# Nanobody design against an alphaproteobacterial NIPSNAP protein

The target was a NIPSNAP protein from Alphaproteobacteria.

Target sequence, possibly a single domain: MSGYVYLAHLSIPRDMEDAFNALYDSGYVPNLLQVPGVRACRRFKLEWSDSEMPEYLAFYEVDSPDVPKSAAWKEASVRCGWAEKIRPHLTTRRHGLFRELSQAESEAASAIPPGT

Starting nanobody, numbered sequentially like the target: QVQLVESGGGLVQAGGSLRLSCAVSGRLSSGYSDGWFRQAPGKEREFVATIMTGDGSTLYADSVKGRFTISRDTAKNMVFLQMNSLKIEDTALYYCAVKQWYRLRGTGSWLAIDYWGQGTQVTVSS

In silico complex, binder last:
Amino acid sequence: MSGYVYLAHLSIPRDMEDAFNALYDSGYVPNLLQVPGVRACRRFKLEWSDSEMPEYLAFYEVDSPDVPKSAAWKEASVRCGWAEKIRPHLTTRRHGLFRELSQAESEAASAIPPGT
Amino acid sequence: QVQLVESGGGLVQAGGSLRLSCAVSGRLSSGYSDGWFRQAPGKEREFVATIMTGDGSTLYADSVKGRFTISRDTAKNMVFLQMNSLKIEDTALYYCAVKQWYRLRGTGSWLAIDYWGQGTQVTVSS
């Protein structure tokens, strides 16, 4: 398995939460799952934090760091009307691409064989 | 479960045309997209085109836009790639692919699975 995740941390006013979650699940995520290199998406709501943290997390398992920057991603992301219906109401939007720490980094320290 | 068989590859002169076919069986009735990928010698497999379930909207790699057309015959479970204005750099092993996704019950999680054919060779000569 490739070891990249793309994260979206989002906050939205309470009176928009139902619309936000409905469009996310019915349109935004299904559209992005069609993009080459997207393998999974998981969405979470904050249970607790010790500091300010956006209430909603989505993370996508992707095959490379270029997947969220691809033309395919951009085209898929606009099909459900997210930019018009939801994005103007978001109060926090934070995105990041993370690489799973690799077996090679572990192998520099005399490593155990890689996972999948 | 999902099975994919490509055909229609061959040798063609630059500027020529070729049509690839893929027979698809075993995919779910919804939550899938069909596509084409290619792999040139010594290179990574790259995306070429996809056609989505539902409205049949299409997506193309920039390198093939305007030259290639993906289509589907739903009644025959066939997926096609019409390749026009072929270039030497289009030489590759072409794979039919199905991406199938579903939501895990009772969660906010989705999983996508890719299925691949064996590939059909396209060789473009000058």

Every structure and effect described here was predicted, and none rests on a binding measurement.

## CDR2 and CDR3 around the target's Gln34

Step 1 combined L59I and K99I. The binder's Leu59 had rested on target Ala72, while its Lys99 lay against Gln34 and hydrogen-bonded to the Val38 backbone. The variant was predicted to bind worse than the starting design, which remained the current lead. No reliable pose emerged. Isoleucine cannot make lysine's side-chain hydrogen bond, a plausible cost, though either replacement could have been responsible.

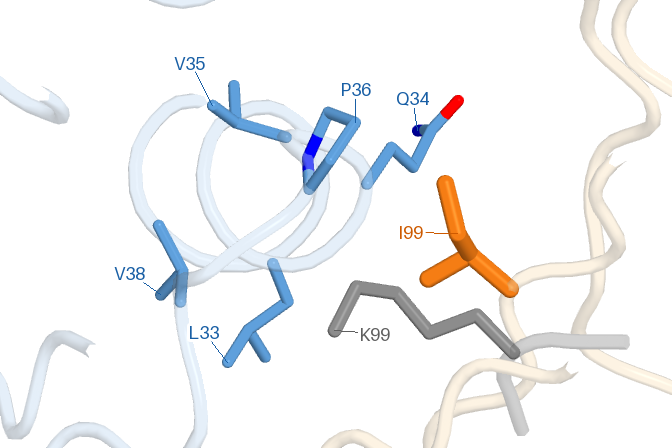
K99I near target Leu33, Gln34 and Val38, with the old side chain gray, the new one orange and target residues blue. Only one of the repeated predictions is pictured each time, with dashes for its possible hydrogen bonds; the text follows the consensus of the predictions, so the two can differ.

Step 2 made M52K and S57Y in CDR2, where Met52 had leaned on target Gln34 and Arg79, and Ser57 had only grazed Arg79. The modelled interface improved, and the pair entered the current lead. Tyr57 lay against target Glu75 and Arg79, hydrogen-bonded to Glu75 and made a backbone hydrogen bond to Gln34. Lys52 kept the Gln34 contact, and the binder's Thr50 and Leu59 joined it there. This closer fit may have outweighed placing a positive charge near Arg79.

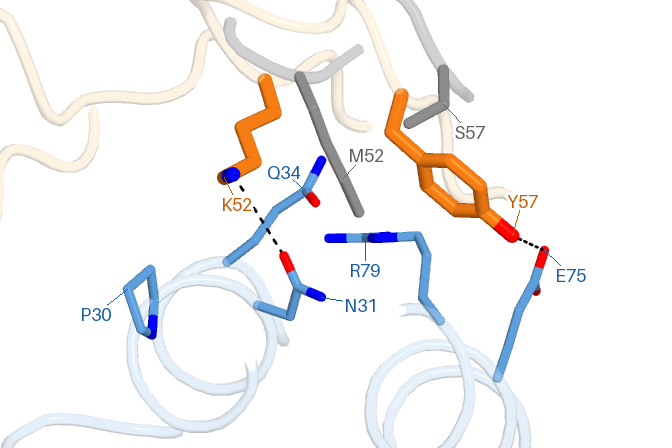
M52K and S57Y beside target Gln34, Glu75 and Arg79.

## CDR3 along the target's strands

In step 3, T58N changed a binder residue that brushed target Glu75, and A112E changed one that sat against target Arg39 and paired with its backbone. Predicted binding was far worse, and the current lead stood. The variant could not be placed with confidence. Glutamate might seem a natural partner for arginine, but a longer side chain may not have fitted where the backbones met.

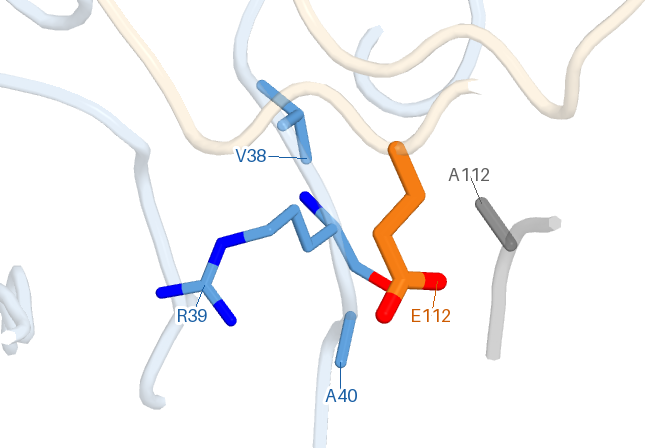
A112E overlaid on the current lead's pose, with target Val38, Arg39 and Ala40.

Step 4 paired R103N with S109W. The binder's Arg103 had formed a salt bridge with target Asp25, and its Ser109 had touched Arg42. The combination was predicted to be harmful and was dropped. Trp109 spread over the target's Ala40, Arg42 and Phe59, but Asn103 found no stable partner. The added surface apparently failed to make up for the lost charge pair, although the tryptophan may have carried its own cost.

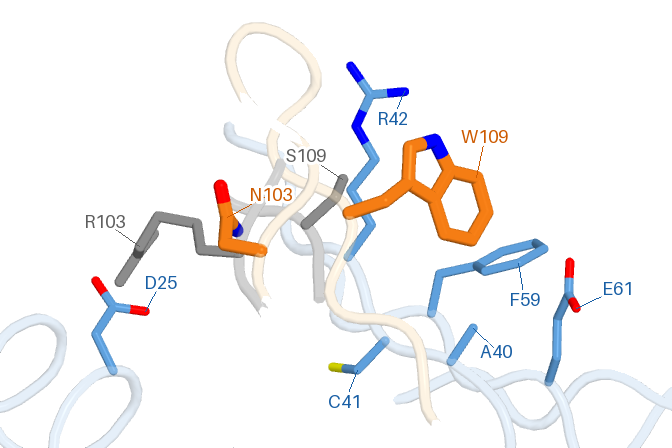
S109W and R103N with target Asp25, Ala40, Arg42 and Phe59.

Step 5 introduced K99L and L111I into CDR3. In the current lead, Lys99 hydrogen-bonded to the backbone of target Leu33, Val35 and Val38, whereas Leu111 only skimmed Arg39 and Ala40. The modelled interface deteriorated sharply, so neither was kept. There was no dependable pose to inspect. The lysine was the likelier loss, since its amino group suits a cluster of backbone carbonyls and leucine offers them nothing.

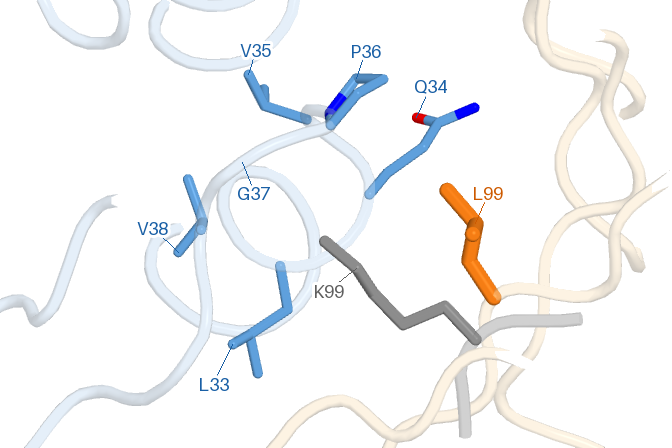
K99L beside target Leu33, Val35 and Val38.

## The helical face and neighboring contacts

Step 6 tried L59V and R103K. The binder's Leu59 had spanned target Gln34, Ala72 and Glu75, and its Arg103 had bridged to Asp25. Although conservative, the pair was predicted to bind far worse and was set aside. Val59 reached only Ala72, Lys103 scarcely met Asp25, and the binder's Thr50 left Gln34. Reach and shape therefore seemed to matter beyond hydrophobicity or charge alone.

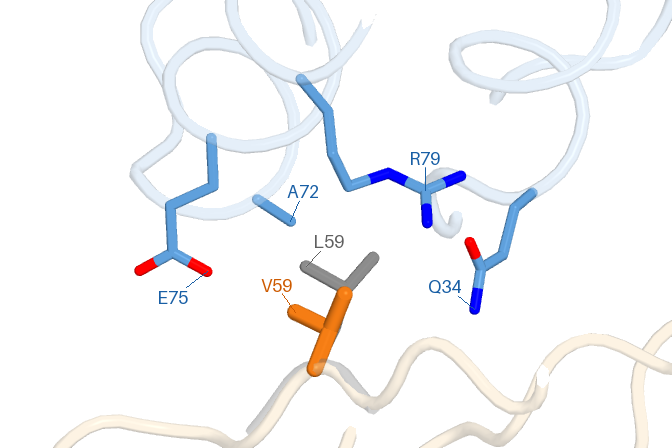
L59V with target Gln34, Ala72, Glu75 and Arg79.

Y57R and S109N made up step 7. The binder's Tyr57 had engaged target Gln34, Glu75 and Arg79, and its Ser109 lay on Arg42. These replacements were predicted to be very harmful, leaving the current lead unchanged. The binding mode became uncertain. An arginine next to the binder's Lys52 and the target's Arg79 may have concentrated too much positive charge.

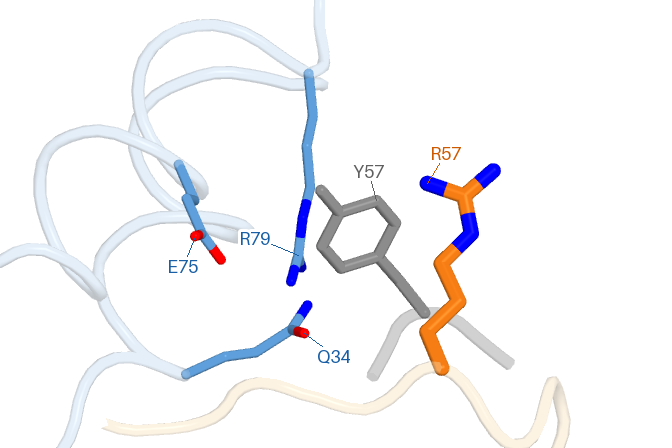
Y57R near target Gln34, Glu75 and Arg79.

Step 8 joined S33T, at a CDR1 serine that just reached target Gln34, with L59F, at the leucine covering Gln34, Ala72 and Glu75. The variant was predicted to bind much worse and went no further. It lacked a trustworthy pose. A rigid ring may have fitted poorly against the target's helices, though the extra methyl at binder position 33 could also have interfered.

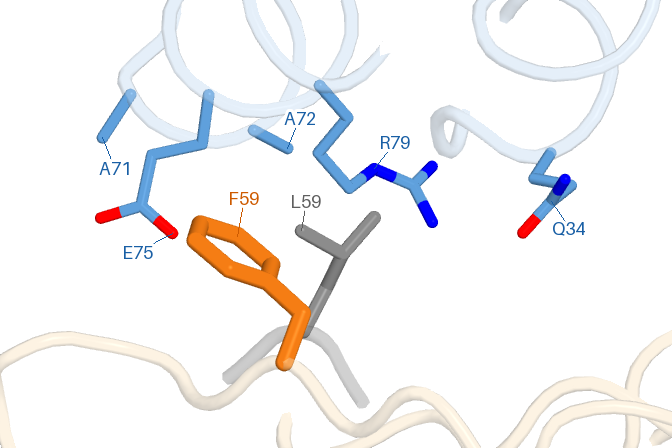
L59F with target Gln34, Ala72, Glu75 and Arg79.

Step 9 shortened the binder's side chains with T50S and K52N. Both original residues had pressed on target Gln34, with Lys52 also close to Arg79. The modelled interface deteriorated, and the current lead was retained. Asn52 stayed against Gln34 and gained a hydrogen bond to it, but Ser50 lost steady contact. Threonine's methyl group may have contributed more than the new bond and the relief of charge repulsion could repay.

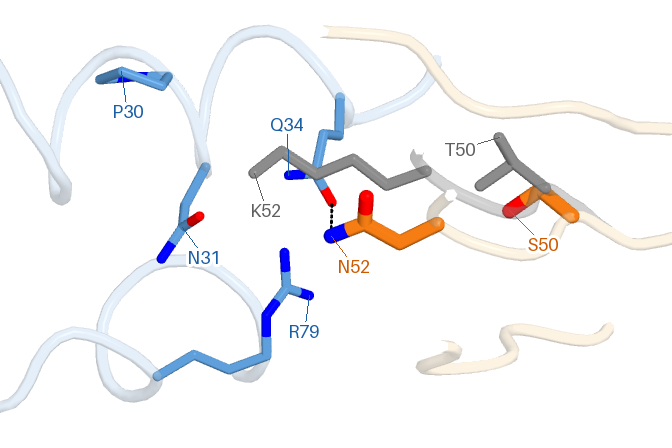
K52N and T50S with target Pro30, Asn31, Gln34 and Arg79.

## CDR3 at the target's loop and strand edge

Step 10 combined K99L with G108S. The binder's Lys99 had bonded to the target backbone at Leu33, Val35 and Val38, and its Gly108 had lightly touched Cys41 and Arg43. The pair was predicted to be strongly harmful and was not adopted. Ser108 hydrogen-bonded to target Asp25 and the Arg43 backbone, and binder Asp114 gained a salt bridge with Arg39. Leu99, however, merely grazed Gln34. A large loss despite those additions pointed again to the lysine's backbone bonds.

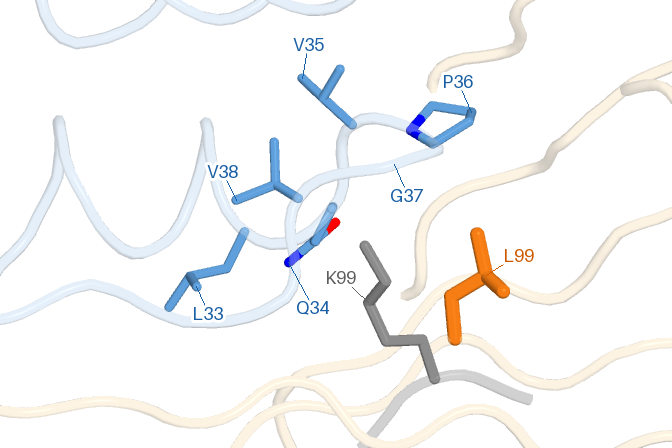
K99L with target Leu33, Gln34, Val35 and Val38.

Step 11 added charges through S109D and A112K, at binder residues that had lain against target Arg42 and Arg39, respectively. Predicted binding became much worse, and both were discarded. No convincing pose was found. Lysine could have been repelled by Arg39, but glutamate at the same position had also accompanied a large loss, making limited room the more consistent explanation.

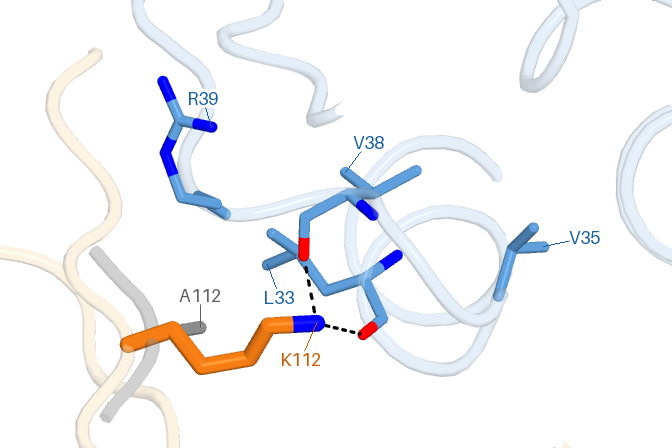
A112K near target Val38 and Arg39.

Step 12 brought in K99W and S109M, replacing the binder lysine bonded to the target's Leu33–Val38 stretch and the serine against its Arg42. The modelled interface deteriorated badly, so the current lead stayed. The variant's placement was unresolved. Like isoleucine and leucine, tryptophan probably could not stand in for a flexible amine among backbone carbonyls. The methionine's share was unclear.

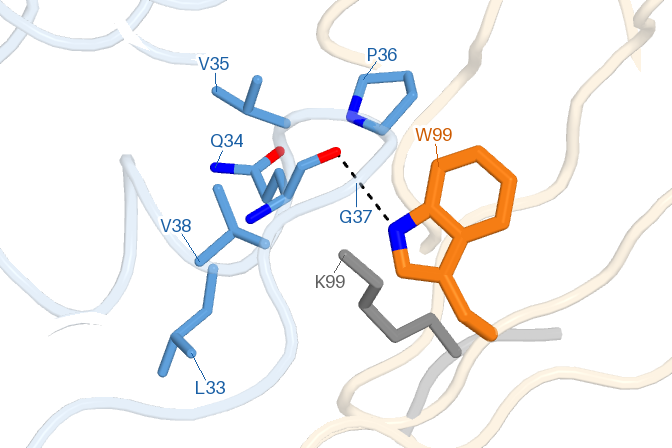
K99W beside target Leu33, Val35, Pro36 and Val38.

## CDR2 and its surroundings

Step 13 made T53S and T58Q. The binder's Thr53 had no lasting contact with the target, and its Thr58 only brushed Glu75. Together they were predicted to be helpful, and both were carried into the current lead. Ser53 still had no steady partner and Gln58 still only brushed Glu75, so the contacts did not explain the gain.

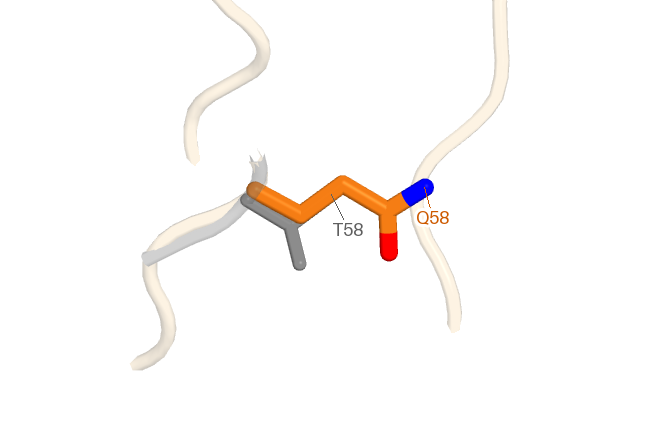
T58Q, with no target residue close enough to be drawn.

In step 14, I51N replaced a binder residue in marginal contact with target Gln34, and K52Y replaced one that by then lay on Pro30 and Gln34. The variant was predicted to bind far worse and was abandoned. Tyr52 met target Gln34 and Arg79, while Asn51 made no stable contact. The binder's Thr50 and Leu59 left Gln34, and Tyr57 lost its backbone bond to it. Position 51 usually faces into a nanobody's core, so a polar residue there may have unsettled CDR2.

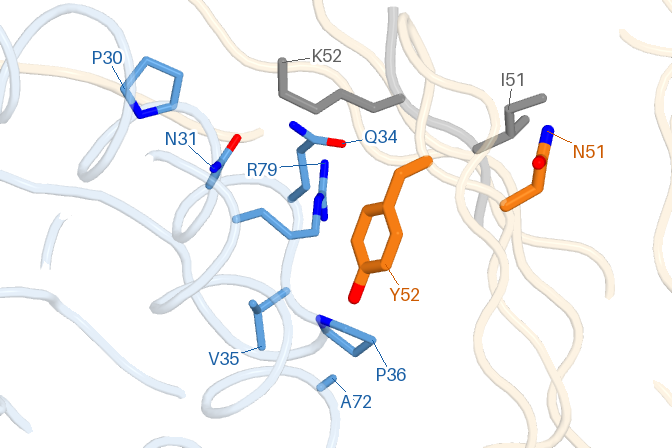
K52Y and I51N with target Pro30, Gln34 and Arg79.

Step 15 coupled S33T and T50I. The binder's Ser33 had skimmed target Gln34, and its Thr50 had sat firmly against it. The modelled interface deteriorated greatly, and the current lead held. Both new residues made only faint contact with Gln34. Binder Asp55 gained a salt bridge to target Arg79, but Tyr57 lost its backbone bond to Gln34 and its packing on Glu75. The added bulk may have nudged CDR2 out of position.

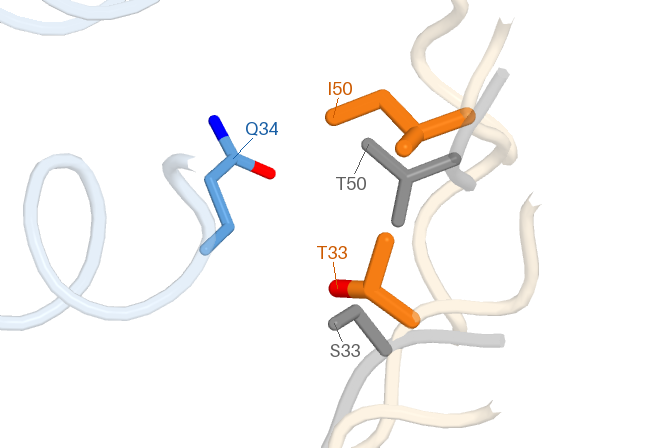
T50I and S33T around target Gln34.

## Contacts with the target's Arg79, Arg42 and Arg43

Step 16 combined Y57S, restoring the starting residue, with S109T. The binder's Tyr57 had contacted target Gln34, Glu75 and Arg79, and its Ser109 had rested on Arg42. This design was predicted to bind better and became the current lead. Ser57 gave up Glu75 but kept the Arg79 contact and the backbone bond to Gln34. Thr109 added a hydrogen bond to Arg42, Gln58 made a backbone hydrogen bond to Arg79, and Lys52 shifted from target Pro30 to Asn31. The tyrosine ring was thus dispensable here. Closer seating of CDR2 or the Arg42 bond could each have supplied the gain.

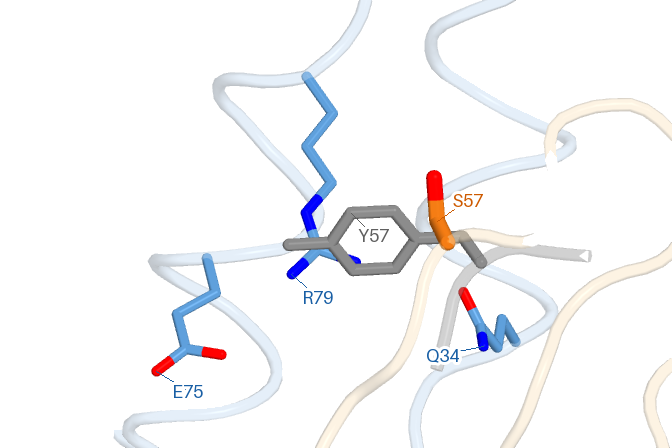
Y57S beside target Gln34, Glu75 and Arg79.

Step 17 applied S57K and G108I. The binder's Ser57 had engaged target Gln34 and Arg79, and its Gly108 had paired with the Arg43 backbone. The replacements were predicted to be severely harmful and were left out. No pose could be trusted. Lysine, like arginine before it, would have put positive charge near Arg79, while isoleucine may have hindered a backbone shape that came easily to glycine.

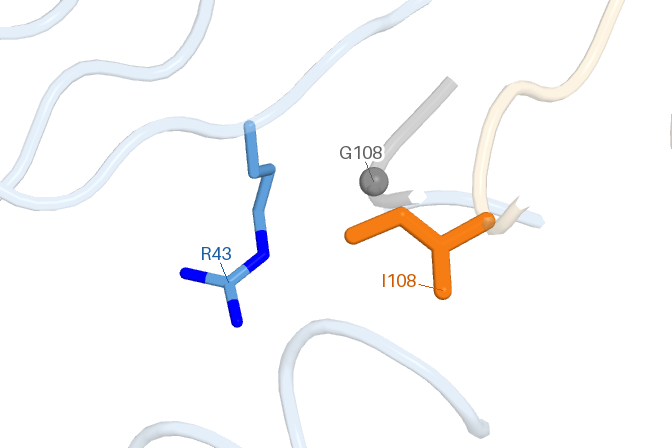
G108I next to target Arg43.

Step 18 made T50V and L59Y. The binder's Thr50 had touched target Gln34, and its Leu59 had covered Gln34, Ala72, Glu75 and Ala76. Predicted binding was far worse, so the current lead was kept. The model settled on no clear pose. Valine preserved threonine's shape without its hydroxyl, and tyrosine repeated the aromatic bulk tried at position 59, so either could have disturbed the fit around Gln34.

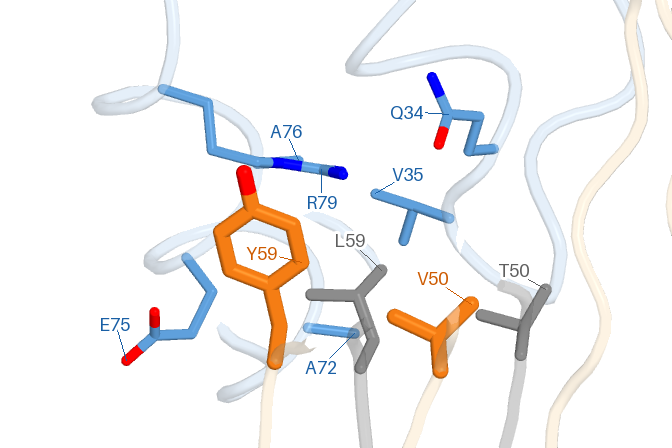
L59Y and T50V with target Gln34, Ala72, Glu75 and Ala76.

## What the predictions favored at this site

The best design came from step 16 and carried M52K, T53S, T58Q and S109T. It was predicted to bind far better than the start, with a confidently modelled interface.

Final sequence: QVQLVESGGGLVQAGGSLRLSCAVSGRLSSGYSDGWFRQAPGKEREFVATIKSGDGSQLYADSVKGRFTISRDTAKNMVFLQMNSLKIEDTALYYCAVKQWYRLRGTGTWLAIDYWGQGTQVTVSS

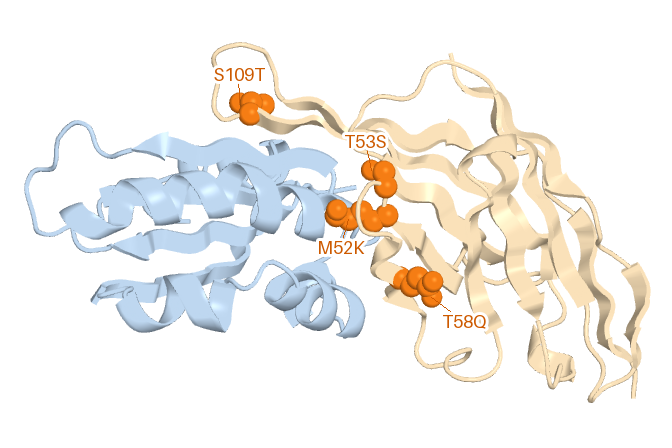
The final complex, with the target pale blue, the binder pale orange and side chains that differ from the start as orange spheres.

Because replacements always came in pairs, the preferences at single positions remained inferences. The predictions favored a binder that enclosed target Gln34 with Thr50, Lys52, Ser57, Leu59 and Trp101, while Lys99 offered its amine to the backbone of target Leu33, Val35 and Val38. The binder's Phe37 and Phe47, never varied, covered target Pro36, and its Lys65 formed a salt bridge with Glu75.

Along the target's strand, the favored arrangement paired the backbones of binder Gly108, Trp110 and Ala112 with Arg43, Cys41 and Arg39. Trp110 also supplied a large ring against target Val29 and Leu33. A small hydroxyl side chain at binder position 109 suited Arg42, and arginine at 103 suited Asp25.

The predictions argued against hydrophobic substitutes for the binder's Lys99, positive charge at 57, long charged side chains at 112 and bulk at 108. They also favored leaving its Thr50, Leu59 and Arg103 alone, since even close chemical relatives appeared only in designs predicted to bind worse.